Nanobody design against an XisI family protein

Target, an element excision factor XisI family protein: MESRYRYLNILETIIRDYYNWVNDANNDTDEYCLIIDRERGYFLLHSISWEGDRRYDRTMIFVRLKNDKIWIETDETKRGITPDLLQAGIPNTEIVLGFLPPSKRPLSDFALC

Starting nanobody, numbered sequentially along the chain: EVQLVESGGGLVQPGGSLRLSCAASGRTKRLAAMAWFRQAPGQEREFVAGIEDYNDYTLYADSVRGRFTNSRDNSKNTLYLQMNSLRAEDTAVYYCAAERIDGASSGWGPEDFDYWGQGTLVTVSS

In silico complex, binder last:
Amino acid sequence: MESRYRYLNILETIIRDYYNWVNDANNDTDEYCLIIDRERGYFLLHSISWEGDRRYDRTMIFVRLKNDKIWIETDETKRGITPDLLQAGIPNTEIVLGFLPPSKRPLSDFALC
Amino acid sequence: EVQLVESGGGLVQPGGSLRLSCAASGRTKRLAAMAWFRQAPGQEREFVAGIEDYNDYTLYADSVRGRFTNSRDNSKNTLYLQMNSLRAEDTAVYYCAAERIDGASSGWGPEDFDYWGQGTLVTVSS
């Protein structure tokens, strides 16, 4: 209970900081959608942008609480959000790299599931 | 559109130093990352150093770590590469590259960057 609330706050802070940064750089052709469902533990940053007549519609960050662990489903940042999670005191055993197939997760220092 | 113009290349002796500059112009507030790549004759373009704008995260290729320093001016429109302790194998054309925020990715390969400069030649020779 206390860990879940703490994790939700950490995740919200991380994703809102990135959202504020991308939105500060925004122009008329780009739209960034921040979607937070704390009850279900879903944190999603989505972008809709245009390059000429070509539309881009993609998820930039998707992180969720699942089975009392933090699942990183999508992370298009170069450094990654895992250093921020570790610095906030979340153990590596409570982080899952959801974007990796299960067969490759043992190669990481993070949880399998 | 973003234009990138490199400068500062030249001839330098082994052990010497050189500072490259990359001036970015145009819609530069939409850049997620900037990086230096280099290409020696007969070789593929290779990553040298990069900076992610969001958190100033900096990454260096193993071959240059400790010798090269990547930085930006306060406007974030000029990328610098300070090259110290230069070696003959550092001889290459050095390219500046930039990535759009709306196309941002986790990779540091040439395929991850949207804009490229024309390059500046660095020759390390006695």

All structures and outcomes described here were predicted by computation, and none was checked by experiment.

Round 1. A104P was predicted to be deleterious relative to the starting design, the first baseline. Ala104 in CDR3 had made a backbone hydrogen bond to target Arg58, whereas proline only grazed target Arg58 and Glu76. Binder Ile101 also lost its contact with target Tyr32. Proline restricts the backbone and has no amide hydrogen, either of which could have disturbed this part of the loop.

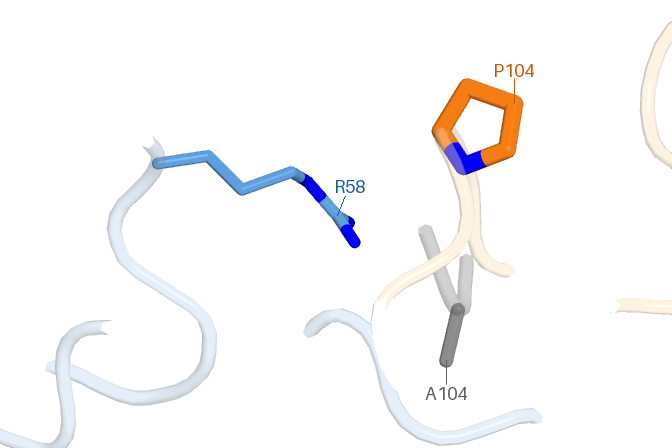
A104P beside target Arg58, with the old binder laid onto the new pose, the old side chain in gray, the new one in orange and the target residue in blue. Throughout, dashed lines are the polar contacts of just the one model drawn; the text follows the consensus of the predictions, so the two can differ.

Round 2. With G103P, computed binding went down sharply. Gly103 in CDR3 had made only marginal contact with target Arg58, yet the proline variant could not be placed reliably on the target. With so little direct contact to lose, the likelier cause was a loop shape that proline could not adopt.

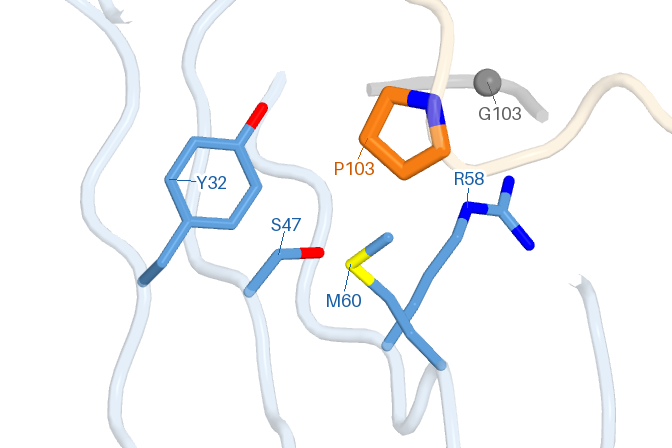
G103P with target Tyr32, Ser47, Arg58 and Met60.

Round 3. A104V was predicted to be highly damaging. Valine kept the backbone hydrogen bond to target Arg58 and added contacts with target Met60 and Glu76, but binder Tyr57 came away from target Lys78, and binder Ile101 from target Tyr32. A side chain that branches right next to the backbone may have shifted the loop at the expense of packing elsewhere.

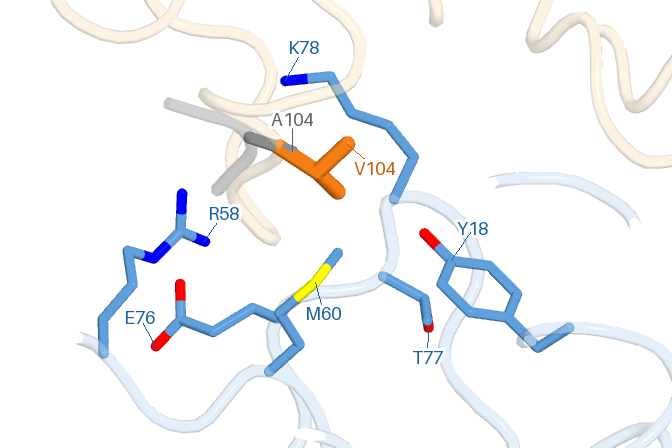
A104V among target Tyr18, Arg58, Met60, Glu76 and Lys78.

Round 4. Computed binding fell steeply with Y57R. The ring of Tyr57 in CDR2 had rested against target Lys78 and Arg79, and the arginine variant had no dependable binding orientation. An aromatic ring suits the long side chains of basic residues, whereas another positive charge probably repelled them.

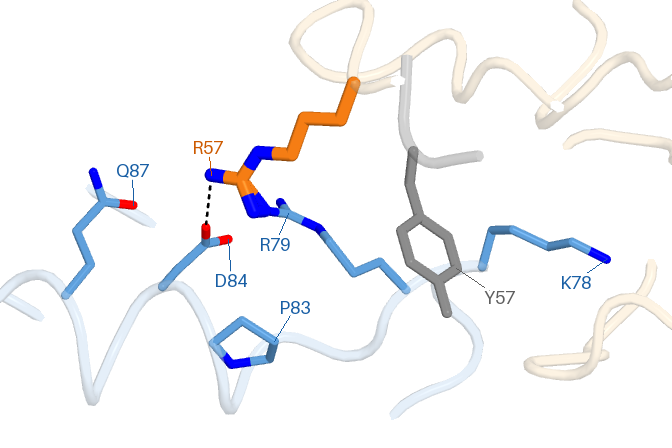
Y57R near target Lys78, Arg79, Pro83, Asp84 and Gln87.

Round 5. The combination Y57H/R100P/G107I was predicted to be strongly deleterious. In the baseline, binder Tyr57 lay against target Lys78 and Arg79, binder Arg100 formed a salt bridge with target Glu51, and the backbone of binder Gly107 hydrogen-bonded to target Lys78. The variant gave no trustworthy complex. Replacing a charged CDR3 residue with proline was one plausible cause, but the three effects could not be separated.

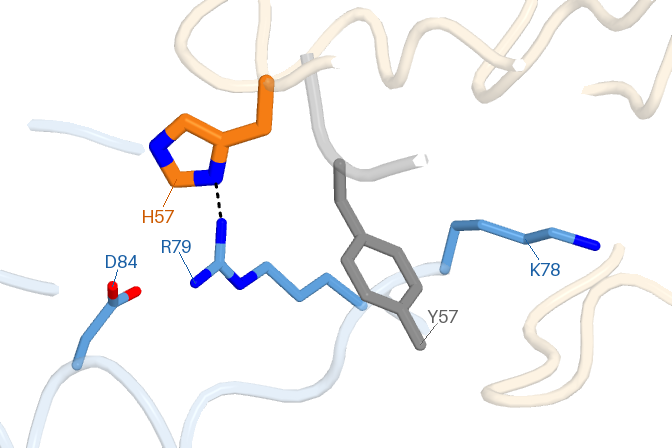
Y57H with target Lys78, Arg79 and Asp84.

Round 6. E52D was predicted to be damaging. Glu52 in CDR2 had touched target Thr77 and Lys78 and hydrogen-bonded to the backbone of target Lys78 and Arg79. Aspartate retained only the packing against Lys78, and binder Ile101 lost contact with target Tyr32. Since the charge was unchanged, the side chain was probably one carbon too short to reach the target backbone.

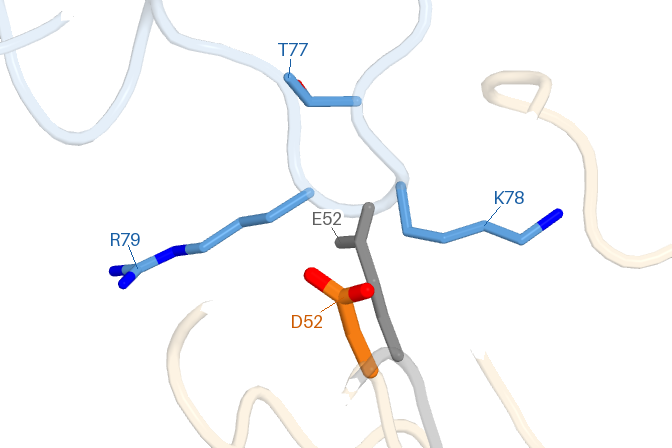
E52D beside target Thr77, Lys78 and Arg79.

Round 7. E99R sent computed binding far down. Glu99 in CDR3 had formed a salt bridge with target Lys78, and after the charge reversal the binder's position was uncertain. The edit presumably turned attraction into repulsion at a lysine on which several binder residues converged.

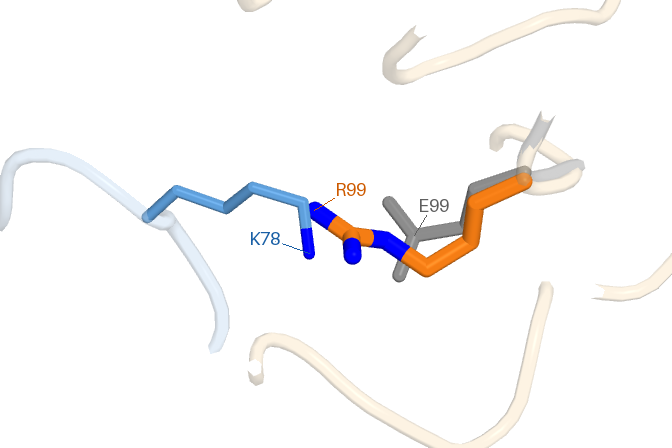
E99R and target Lys78, with the variant laid onto the earlier design's pose.

Round 8. Y54K/E99Y/D102R was predicted to be severely damaging. It removed the CDR2 ring that lay against target Asp17, Tyr18 and Trp21, along with the binder's charge partner for target Lys78. Binder Asp102 had sat near the like charge of target Asp30, so arginine might have helped locally. No reliable complex emerged, however, and the loss could not be assigned to one edit.

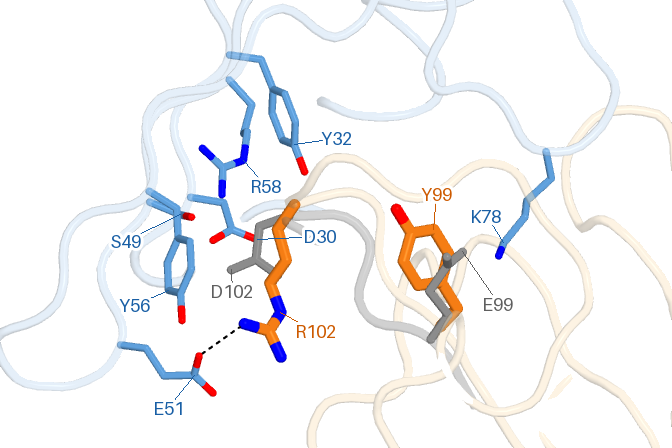
D102R and E99Y with target Asp30, Ser49, Glu51, Arg58 and Lys78.

Round 9. Computed binding dropped heavily with Y54L/R100N/F113Y. Binder Tyr54 had packed against the target helix bearing Trp21, binder Arg100 had paired with target Glu51, and binder Phe113 had only brushed target Lys78. The variant could not be positioned with confidence. Losing the ring and losing the charge could both have contributed.

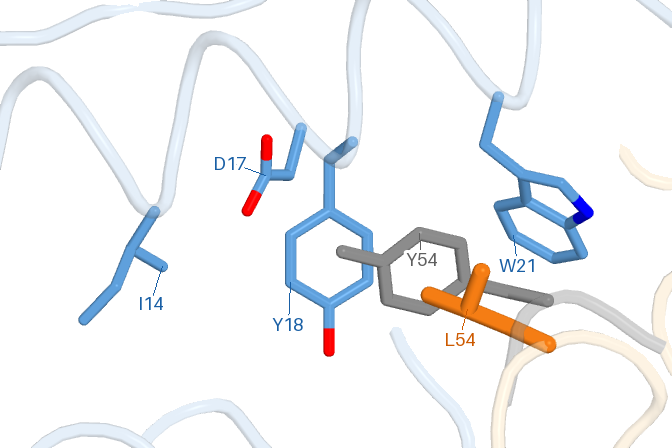
Y54L with target Ile14, Asp17, Tyr18 and Trp21.

Round 10. E52K/Y54L/A104Y was predicted to be highly deleterious, leaving the starting design as the baseline. The edits put a positive charge where binder Glu52 had bonded to the backbone of target Lys78 and Arg79, removed the ring of binder Tyr54, and enlarged the CDR3 residue bonded to target Arg58. Without a credible modelled complex, their individual effects remained unknown.

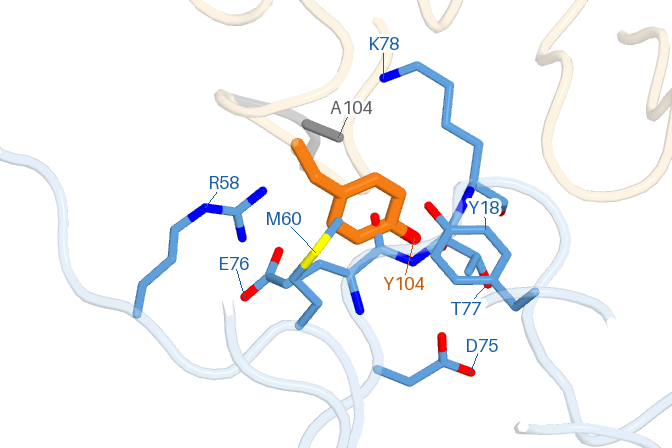
A104Y with target Tyr18, Arg58, Met60 and Glu76, the variant laid onto the earlier design's pose.

Round 11. G107R was predicted to be advantageous and entered the baseline. Both glycine and arginine at this CDR3 position made a backbone hydrogen bond to target Lys78, and no new contact appeared. The contacts therefore did not explain the gain.

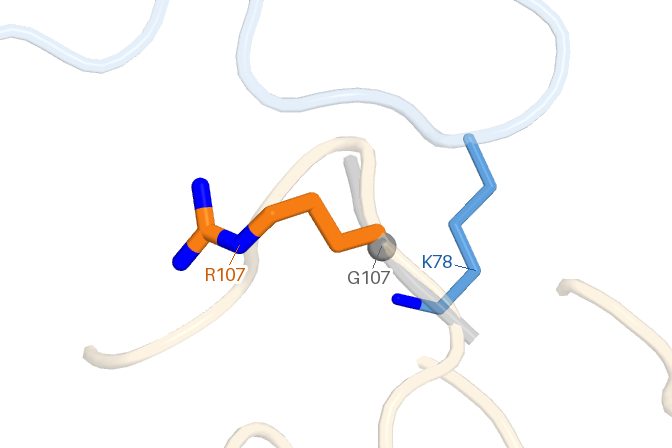
G107R beside target Lys78.

Round 12. I101W was predicted to be very damaging to the new baseline. Ile101 in CDR3 had nestled against target Trp21, Val22 and Tyr32, while the tryptophan variant found no convincing placement. This hydrophobic patch seemed to fit a compact aliphatic side chain and to lack room for a rigid double ring.

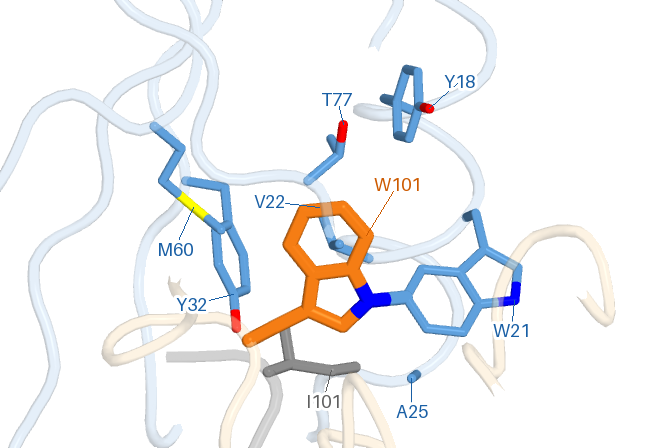
I101W among target Tyr18, Trp21, Val22, Tyr32 and Met60.

Round 13. With D53L, computed binding went up, and the edit was carried forward alongside G107R. Asp53 in CDR2 had both touched and hydrogen-bonded to target Trp21, and leucine kept only the packing. Elsewhere, binder Lys29 gained a contact with target Ala25, while binder Arg30 left target Asn27 and binder Ser106 lost a backbone hydrogen bond to target Glu76. A nonpolar partner may have suited the tryptophan ring better than a carboxylate, which is costly to withdraw from water.

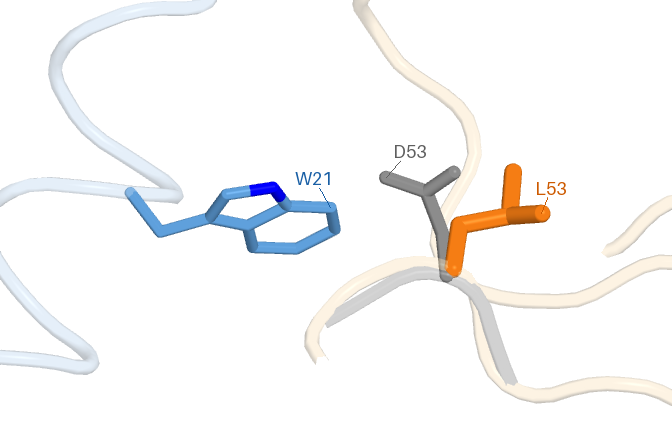
D53L beside target Trp21.

Round 14. Y54T/I101F/G103T brought computed binding down by a large margin. Binder Tyr54 and Ile101 had both contacted target Trp21 and its neighbours, and binder Gly103 had skimmed target Arg58. The variant's placement was unreliable. Shrinking one partner of that hydrophobic surface while enlarging another may have spoiled the fit, though the threonine in CDR3 could also have mattered.

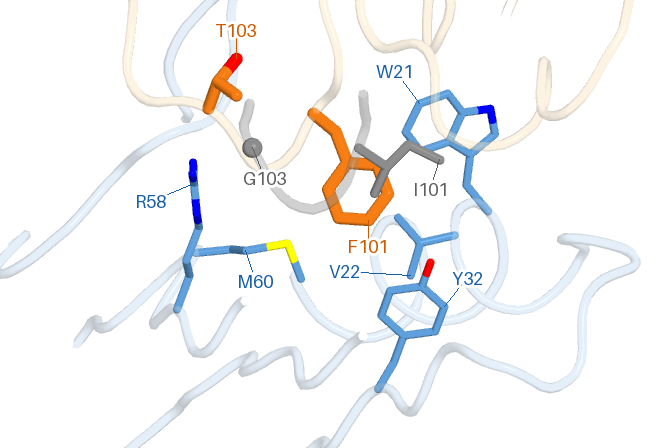
I101F and G103T with target Trp21, Val22, Tyr32, Arg58 and Met60.

Round 15. Y54L on its own was predicted to be strongly deleterious. Without the tyrosine against target Asp17, Tyr18 and Trp21, the binder had no well-defined position. Leucine is also hydrophobic, so the site probably needed the flat ring, its reach or its hydroxyl. This edit alone might have been enough to cause the losses in rounds 9 and 10.

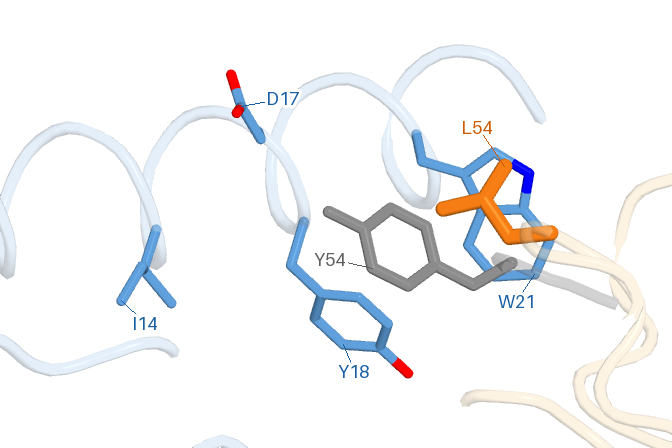
Y54L with target Ile14, Asp17, Tyr18 and Trp21, the variant laid onto the earlier design's pose.

Round 16. A104W was predicted to be neutral, and the baseline kept alanine. Tryptophan preserved the backbone hydrogen bond to target Arg58 and reached target Tyr18, Trp21, Val22, Met60 and Thr77. Binder Ser105 gained a backbone hydrogen bond to target Glu76, while binder Ile101 lost one to target Arg58. The extra packing brought no net gain, but it suggested that the earlier trouble with proline and valine came from their shape near the backbone rather than from size.

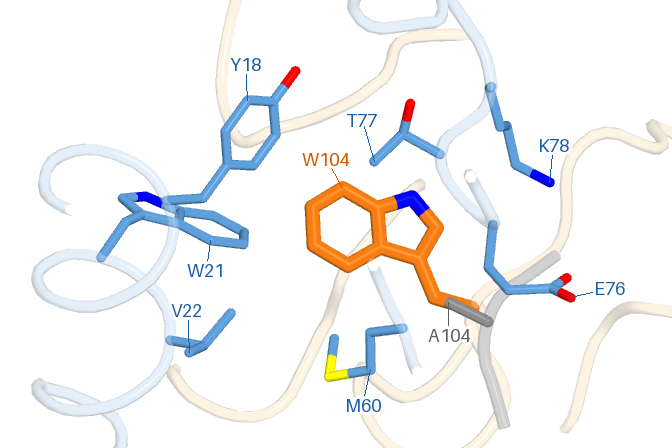
A104W among target Tyr18, Trp21, Val22, Met60 and Thr77.

Round 17. D102S/G103F/S106G was predicted to be beneficial, and all three CDR3 edits joined the baseline. Binder Asp102 had sat close to the like charge of target Asp30. Serine instead hydrogen-bonded to that aspartate, kept the bonds to target Ser49 and Arg58, and added a backbone bond to target Ser47. Binder Phe103 lay against target Glu51 and Tyr56, where glycine had offered no side chain, and binder Gly106 made a backbone bond to target Glu76, which serine had only brushed. Binder Arg100 gained a salt bridge with target Asp30 and a hydrogen bond to the backbone of target Trp50. Binder Arg30 bonded to target Thr29, while binder Ile101 lost its backbone bond to target Arg58. Relief of charge repulsion, aromatic packing and loop flexibility could each have helped, but none was isolated.

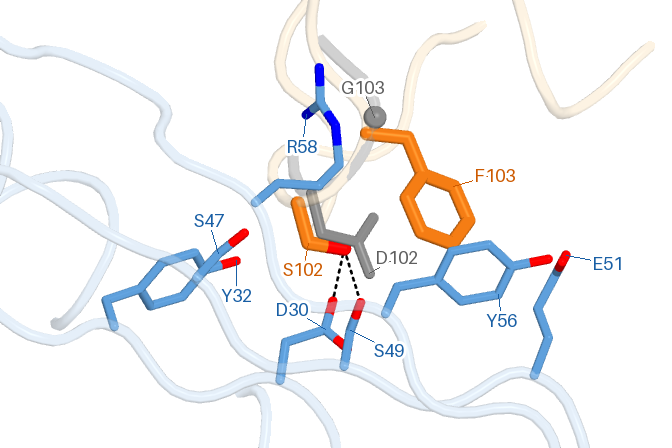
D102S and G103F with target Asp30, Ser47, Ser49, Glu51, Tyr56 and Arg58.

Round 18. Computed binding went down with R107I. Isoleucine retained the backbone hydrogen bond to target Lys78, but binder Ser102 lost its hydrogen bond to target Ser49. Arginine had now outperformed both glycine and isoleucine with the same direct contact, which suggested an indirect effect, perhaps on the shape of CDR3.

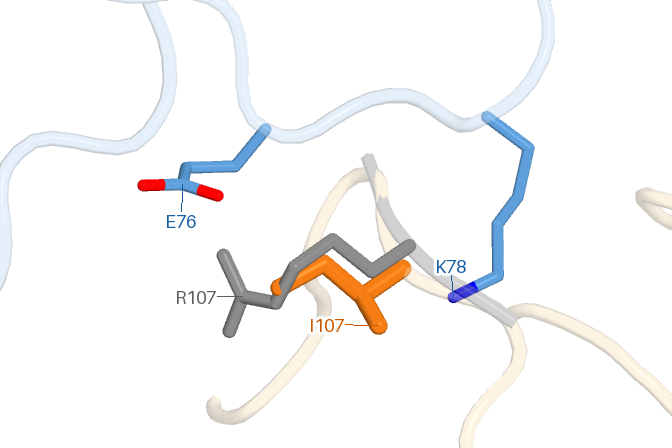
R107I beside target Glu76 and Lys78.

Round 19. S105Y was predicted to be highly damaging and was not kept. Tyrosine preserved the backbone hydrogen bond to target Lys78 and added packing against target Arg58, and binder Gly106 bonded backbone to backbone with target Glu76. Binder Arg100 gained a salt bridge with target Glu51 but lost its bond to the backbone of target Trp50. The bulky ring may have rearranged the loop, although these contacts did not account for so large a drop.

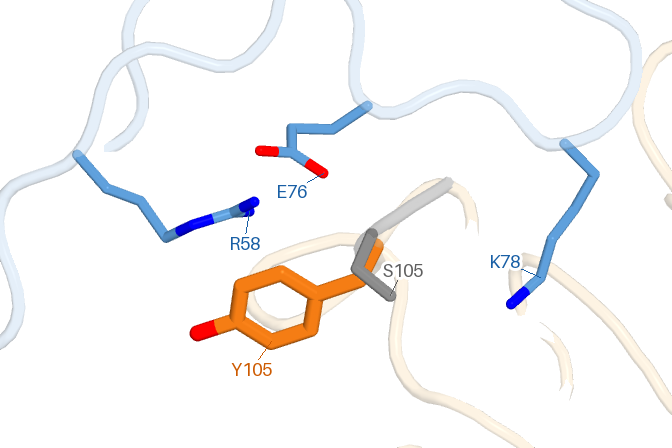
S105Y with target Arg58, Glu76 and Lys78.

The best design carried D53L/D102S/G103F/S106G/G107R, and its predicted binding was far better than that of the starting nanobody.

Final sequence: EVQLVESGGGLVQPGGSLRLSCAASGRTKRLAAMAWFRQAPGQEREFVAGIELYNDYTLYADSVRGRFTNSRDNSKNTLYLQMNSLRAEDTAVYYCAAERISFASGRWGPEDFDYWGQGTLVTVSS

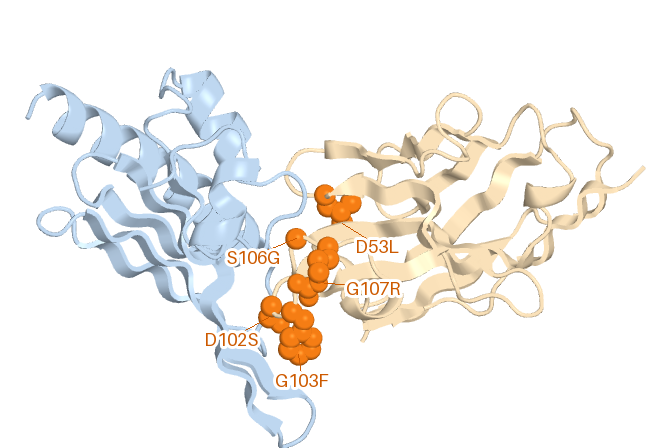
The whole final complex, with the target in pale blue, the binder in pale orange and the side chains that differ from the start as orange spheres.

The predictions favored a binder that surrounded target Lys78. On the binder, Glu99 supplied the opposite charge, Glu52 had the length to reach the target backbone, and Ala33, Tyr57 and Trp108 provided packing. The hydrophobic surface around target Trp21 was best served by tyrosine at binder position 54, leucine at 53 and isoleucine at 101. CDR3 also used its backbone to bond with target Arg58, Glu76 and Lys78. That loop did best with Ser105 and Arg107, and with the uncharged polar Ser102, aromatic Phe103 and flexible Gly106 taken as a set, while its Arg100 paired with target Asp30.

The predictions disfavored positive charge at binder positions 57 and 99, a shorter acid at 52, leucine in place of the ring at 54, and large aromatics at 101 or 105. They also disfavored proline at 103 or 104 and valine at 104, where alanine sufficed and tryptophan was tolerated. Added contacts alone did not reliably raise computed binding.